Side-chain substitutions in a minibinder for a bacterial glycosyltransferase

The target is a glycosyltransferase from Micrococcales, possibly a single domain of the enzyme.

Target sequence: MSPVLSIVIPMFDEQDVLPTLVARLRPVLQGLELPYEVLAIDDGSRDATPVLLQRYRRDWPELRVVRLRANAGHQAAISAGLAMAAGDWVVTLMPICKIPRGHRPDGRRRLGAQR

Starting binder sequence: MKKPKILNVPLVFPEKTDETLKELEKIAKENEEALRAKGQDVPGSGIFDDTDEGMEKLKEKIKDFIENN

Predicted structure:
Amino acid sequence: MSPVLSIVIPMFDEQDVLPTLVARLRPVLQGLELPYEVLAIDDGSRDATPVLLQRYRRDWPELRVVRLRANAGHQAAISAGLAMAAGDWVVTLMPICKIPRGHRPDGRRRLGAQR
Amino acid sequence: MKKPKILNVPLVFPEKTDETLKELEKIAKENEEALRAKGQDVPGSGIFDDTDEGMEKLKEKIKDFIENN
Repeated sequence: MSPVLSIVIPMFDEQDVLPTLVARLRPVLQGLELPYEVLAIDDGSRDATPVLLQRYRRDWPELRVVRLRANAGHQAAISAGLAMAAGDWVVTLMPICKIPRGHRPDGRRRLGAQR
Repeated sequence: MKKPKILNVPLVFPEKTDETLKELEKIAKENEEALRAKGQDVPGSGIFDDTDEGMEKLKEKIKDFIENN
């Protein structure tokens, strides 16, 4: 059975926000009372993000995890999720909690240079 | 191939300052513009936070999106 709603979430080094995100988002989506899927697009994370995502899959069957080989940027991660989304309606959800000051999170080799 | 209807949702976690809100609005607008350049009709959603009120507003926004598209 195809989902009606696909949630596409680009993720890069989101280990700190993921527990809160899941705790907040899952009741919202379940309360819609319609078939849904969540596409978590791991954009080459170097922290615990992929481990946490696999743990959430154990008890959240609507969660699909896609891991990109390397960080390609949130627009590329969104595009990958859109290509895989099965829903008639898609929500691209950007969990933005920390904006690096004077930091460029694109193609730099300084991964994990958060303060 | 079916062309899905897309809603872009920026969701703020705990450091809600004037600077972070301005940057989030910029990122959300850039995402919406990139999606529109691919031929997607992307309505604006506003910014949602991780409070109970923010999550309730998010749920209603998604419901309205599905009901009106």

All structures and binding outcomes here are computer predictions, not measurements.

The first mutant changes P to T at position 4 of the binder, and predicted binding is about the same. Both of these small loop residues rest against target V90, although neighboring binder K5 loses a backbone hydrogen bond to target D88. The starting design remains the reference, the best design so far.

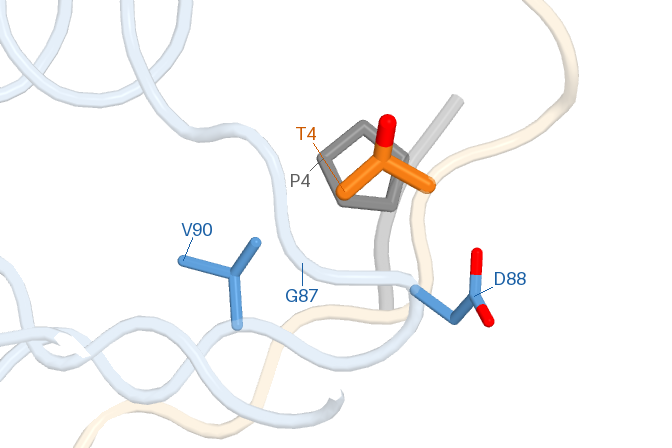
P to T at position 4, with the old side chain in gray, the new one in orange and target G87, D88 and V90 in blue. The close-ups each come from a single predicted structure, whose polar contacts are dashed; only those that persist from model to model count as bonds in the text.

Two substitutions come next, L to S at position 7 and I to Y at position 66. This mutant is expected to be a much weaker binder. In the reference, L7 lies in the binder's strand, pairs through its backbone with target V90 and T92, and touches target V91. I66, in the second helix, meets target L5 and W89. Serine may remove too much nonpolar surface, or tyrosine may crowd its site, but the mutant cannot be placed reliably on the target and the two effects cannot be separated.

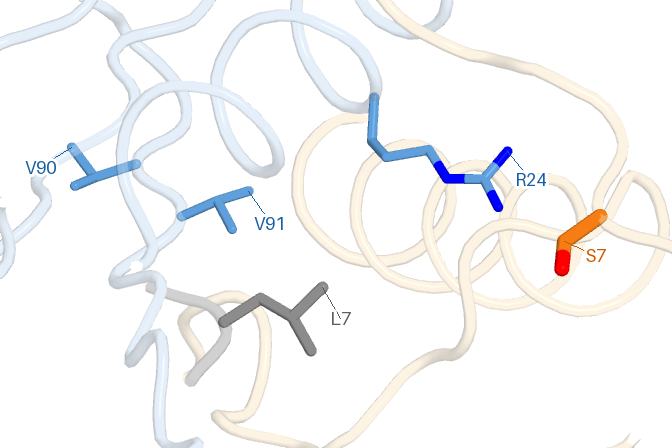
L to S at position 7, laid onto the earlier design's pose, with target R24, V90 and V91.

With M to P at position 1 and P to Q at position 4, the design comes out ahead in the prediction. Position 1 makes no lasting contact as either residue. Q4 keeps the contact with target V90 and adds a hydrogen bond to the backbone of target L82, which a long amide side chain is well suited to reach. That bond is a plausible source of the gain, though neither substitution is tested alone. Both enter the reference.

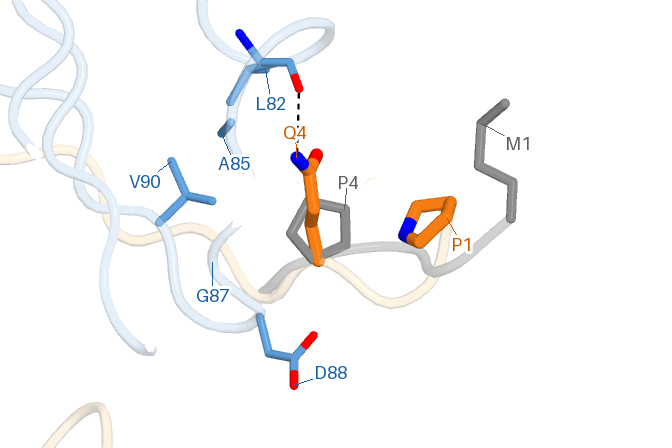
P to Q at position 4 and M to P at position 1, with target L82, A85, G87, D88 and V90.

Changing E to K at position 30 leaves the modelled interaction essentially unchanged. Both versions of this first-helix residue make a hydrogen bond involving the backbone with target Q75, so charge appears to matter little here. The reference keeps E30.

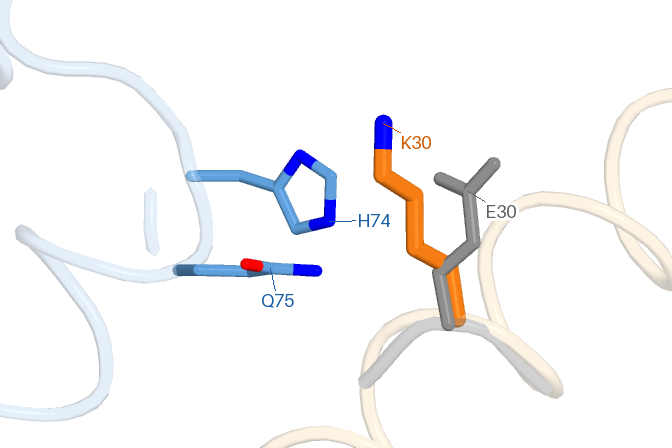
E to K at position 30, with target H74 and Q75.

Replacing D with I at position 52 also makes little difference to predicted binding. D52, in the second helix, forms a salt bridge with target R24, while isoleucine finds no stable partner. The bridge seems dispensable in this mutant, but nothing is gained and D52 stays.

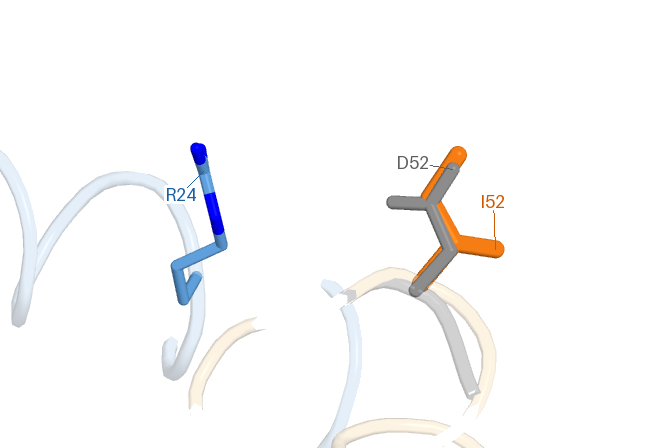
D to I at position 52, with target R24.

The mutant with P to E at position 14 is level with the reference in the prediction. The proline, in the loop after the strand, only grazes target K98, whereas glutamate lies against target C97 and I99. More contact does not by itself make a better design, and the substitution is set aside.

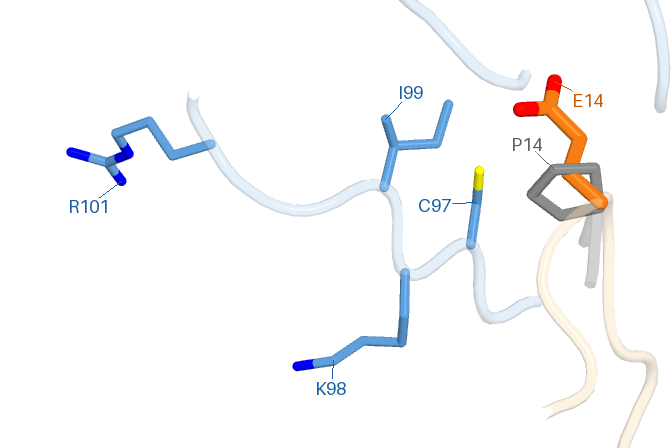
P to E at position 14, with target C97, K98, I99 and R101.

F to M at position 13 is expected neither to help nor to hurt. This loop phenylalanine sits among target V17, T20, L21 and P95. Methionine retains the first three, trades P95 for target I96, and keeps one of two backbone pairings. A flexible nonpolar chain can apparently stand in for the ring. The reference retains F13.

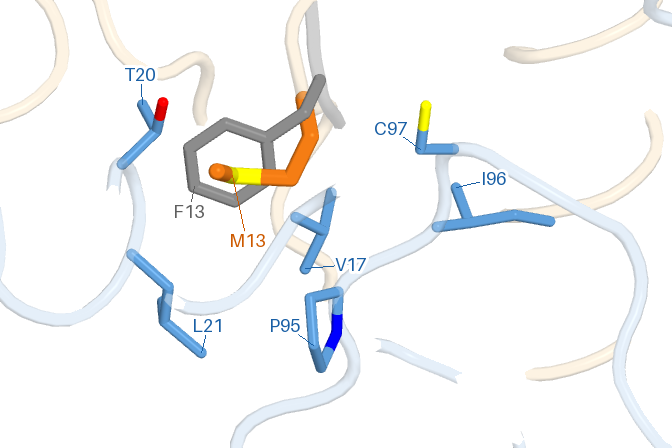
F to M at position 13, with target V17, T20, L21, P95, I96 and C97.

After Q is changed to Y at position 40, the modelled interaction gets much stronger. The loop glutamine has no persistent contact, but the tyrosine lies against L82 on a target helix. Its broad ring probably shields that nonpolar side chain from water. Elsewhere, binder I6 gains contact with target T92, while binder I27 loses contact with target H74. Y40 joins the reference.

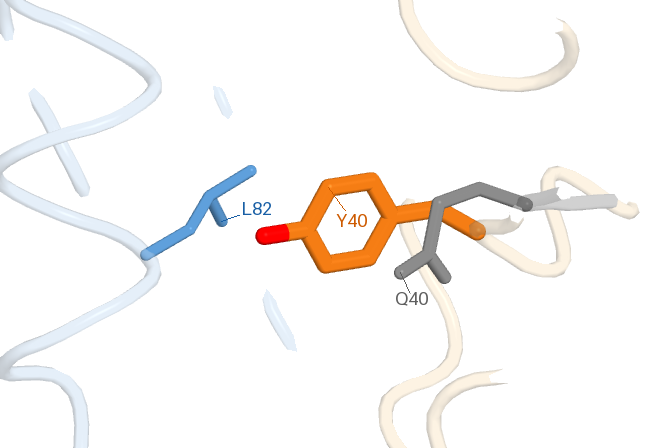
Q to Y at position 40, with target L82.

V to I at position 9 gives a mutant that ties with the reference in the prediction. Isoleucine preserves the strand's backbone hydrogen bonds to target T92 and M94 and still touches target V91, though no longer L93. Both residues are nonpolar and branched near the backbone, which suits a strand. V9 is retained.

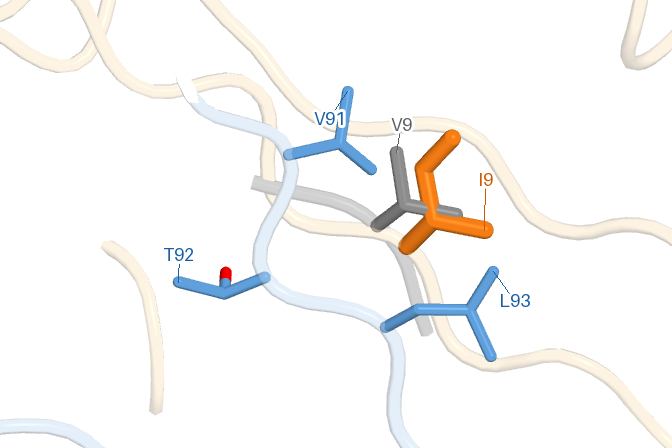
V to I at position 9, with target V91, T92 and L93.

Together, P to D at position 14 and N to D at position 31 are expected to hurt. D14 touches target K98 but loses the contact that proline makes with target I99 in the current reference. In the first helix, D31 keeps a hydrogen bond to target H74 but leans against that histidine instead of target M94. Either loss of nonpolar contact could contribute, and the pair is discarded.

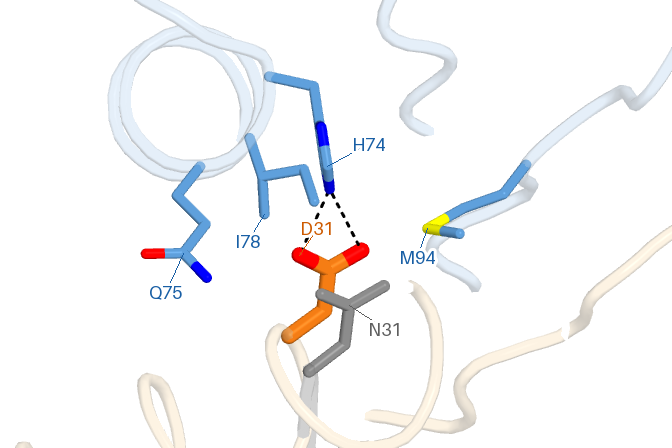
N to D at position 31, with target H74, Q75, I78 and M94.

The mutant with Y to V at position 40 is far inferior by the score. Valine makes no steady contact where tyrosine covers target L82. Taken with the glutamine result, this suggests that the position needs both reach and a broad surface, and that nonpolar character alone is insufficient. Y40 stays.

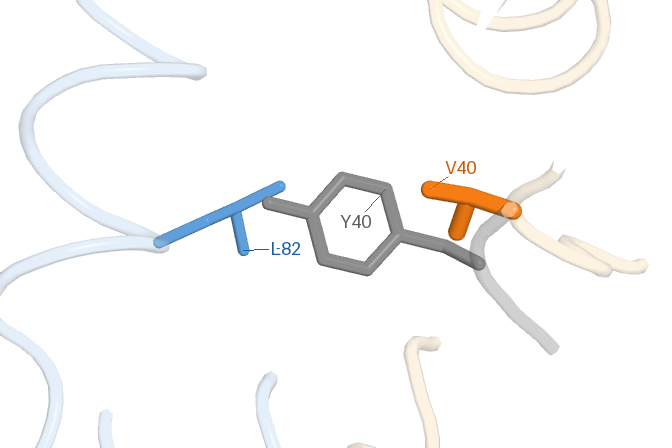
Y to V at position 40, with target L82.

D to A at position 52 comes out far behind in the prediction. The salt bridge to target R24 disappears, as do contacts of binder I6 with target T92 and binder V9 with target L93. Isoleucine gave up the same bridge without penalty, although in an earlier reference, so the bridge alone does not explain this result. Alanine is rejected.

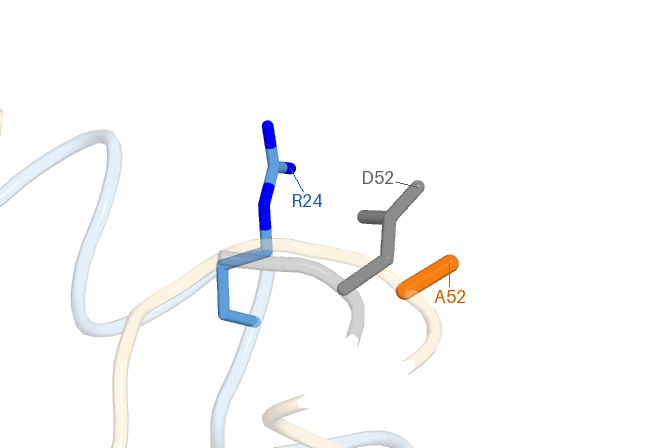
D to A at position 52, with target R24.

Combining V to M at position 12 with K to T at position 59 yields what is expected to be a weaker binder. V12, at the end of the strand, contacts target I96 and K98, while methionine only brushes I96. K59 stretches from the second helix across target V28 and G31, while threonine makes only faint contact with target V28 and L32. Both sites loosen, so the blame cannot be assigned, and neither substitution is kept.

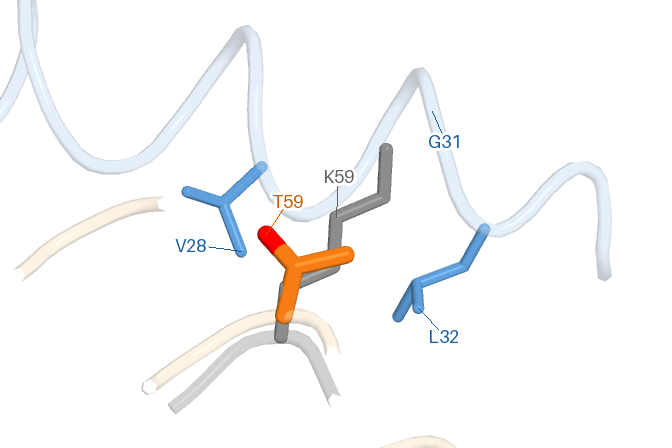
K to T at position 59, with target V28, G31 and L32.

With V to D at position 9, the modelled interaction gets much weaker. Aspartate loses the side-chain contacts with target V91 and L93 and the backbone pairing with target M94, leaving only the pairing with target T92. A charge is costly to bury among nonpolar residues, and aspartate is a poor strand former, which may explain why it fares so differently from isoleucine. The reference is unchanged.

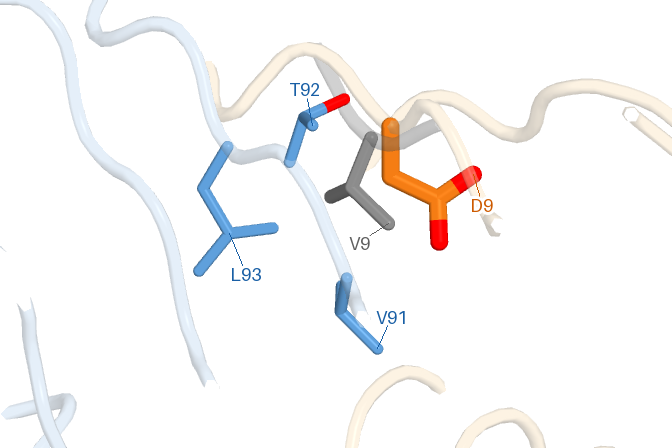
V to D at position 9, with target V91, T92 and L93.

The pair F to Y at position 13 and K to D at position 59 is expected to hurt greatly. Y13 keeps the same side-chain neighbors as phenylalanine but loses the backbone pairing with target K98. D59 only skims target V28 and L32, where lysine lay across V28 and G31. The new hydroxyl or the short acid could each be unwelcome on a largely nonpolar surface. Neither is isolated, and both are dropped.

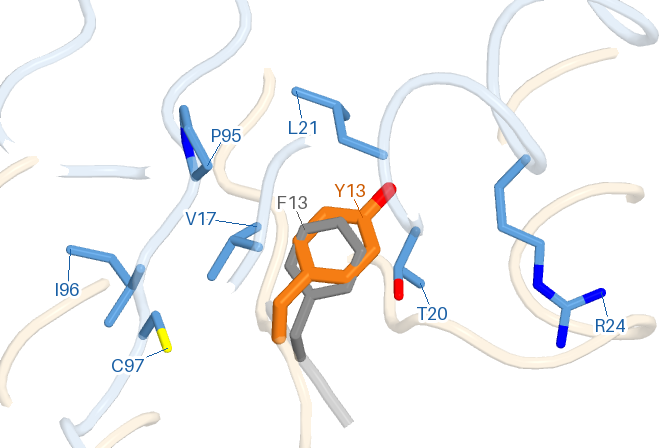
F to Y at position 13, with target V17, T20, L21, R24, P95, I96 and C97.

P to L at position 10 is superior by the score. The proline, within the binder's strand, has only glancing contact with target M94 and I96, whereas leucine settles against M94. Leucine also restores a backbone NH and fits strand geometry better, which may help. Binder V12 and T20 gain contact with target I99, although the salt bridge from binder E23 to target K98 is lost. L10 is carried into the reference.

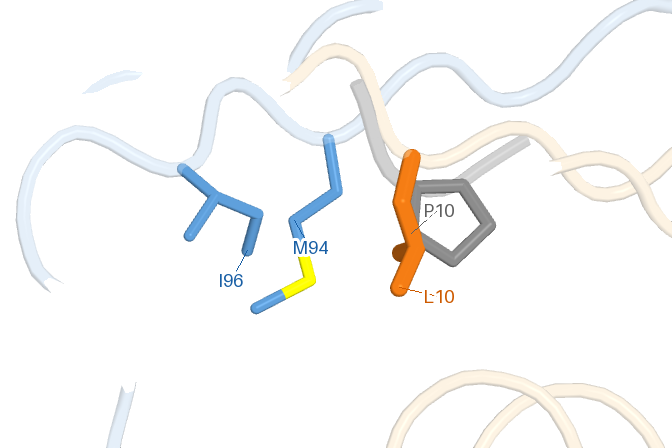
P to L at position 10, with target M94 and I96.

D to E at position 52 leaves predicted binding about where it was. Despite keeping the charge, glutamate does not hold the salt bridge to target R24. Nearby binder D50 forms one instead, which may compensate. The reference keeps D52.

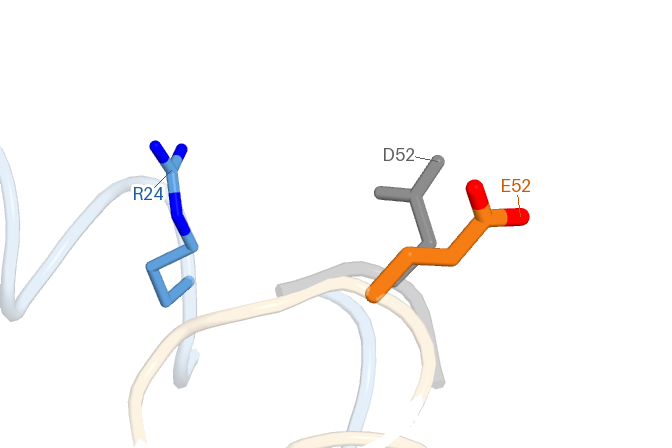
D to E at position 52, with target R24.

Changing I to R at position 6 gives a mutant that falls behind in the prediction. The strand isoleucine touches target L82 and T92, while arginine touches target L82 and V90. Binder Q4 loses both its contacts, and binder K5 loses its backbone bond to target D88. The long charged side chain seems to unsettle this end of the strand, and I6 is retained.

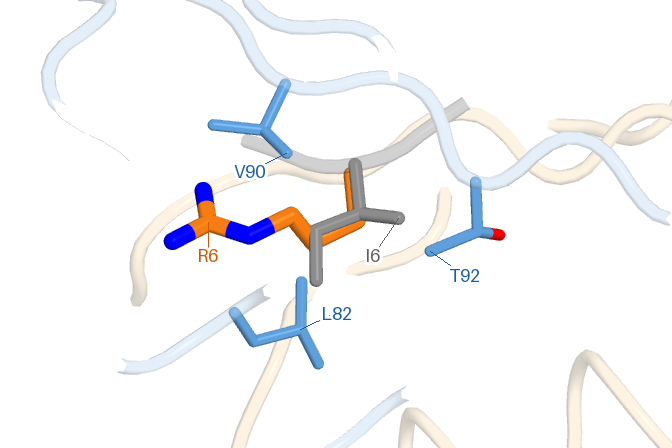
I to R at position 6, with target L82, V90 and T92.

The best design overall carries M to P at position 1, P to Q at position 4, P to L at position 10 and Q to Y at position 40. It is expected to be a much stronger binder than the starting design, and its interface is modelled with confidence.

Final binder sequence: PKKQKILNVLLVFPEKTDETLKELEKIAKENEEALRAKGYDVPGSGIFDDTDEGMEKLKEKIKDFIENN

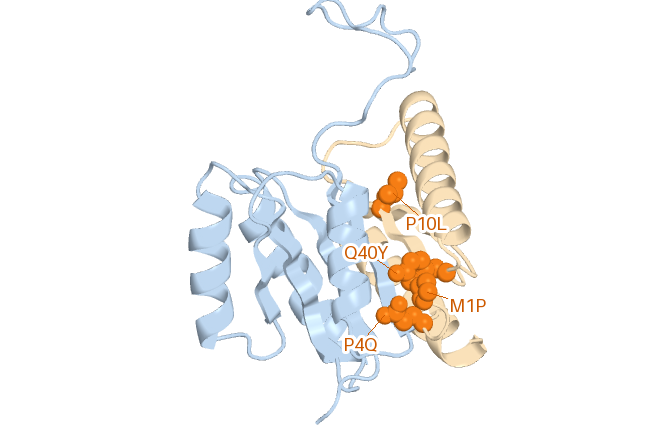
The whole final complex, with the target in pale blue, the binder in pale orange and the side chains that differ from the start as orange spheres.

The predictions favor a binder whose strand, continuing into a loop at position 13, pairs backbone to backbone with the target from D88 to I96. That strand does best with nonpolar side chains: isoleucine at 6, valine or isoleucine at 9, and leucine rather than proline at 10. Position 13 accepts phenylalanine or methionine against target V17, T20 and L21. Target L82 is best covered by a large side chain such as tyrosine at 40, and glutamine at 4 may help by bonding to its backbone. The favored design also keeps L7 against target V91, the long K59 across target V28 and I66 against target L5 and W89, though these are only ever changed in pairs.

The predictions disfavor aspartate at 9, arginine at 6, valine or glutamine at 40 and, for unclear reasons, alanine at 52. They are largely indifferent to the charge at 30 and tolerate isoleucine or glutamate at 52, suggesting that strand pairing and close nonpolar fit matter more to this target than any one salt bridge.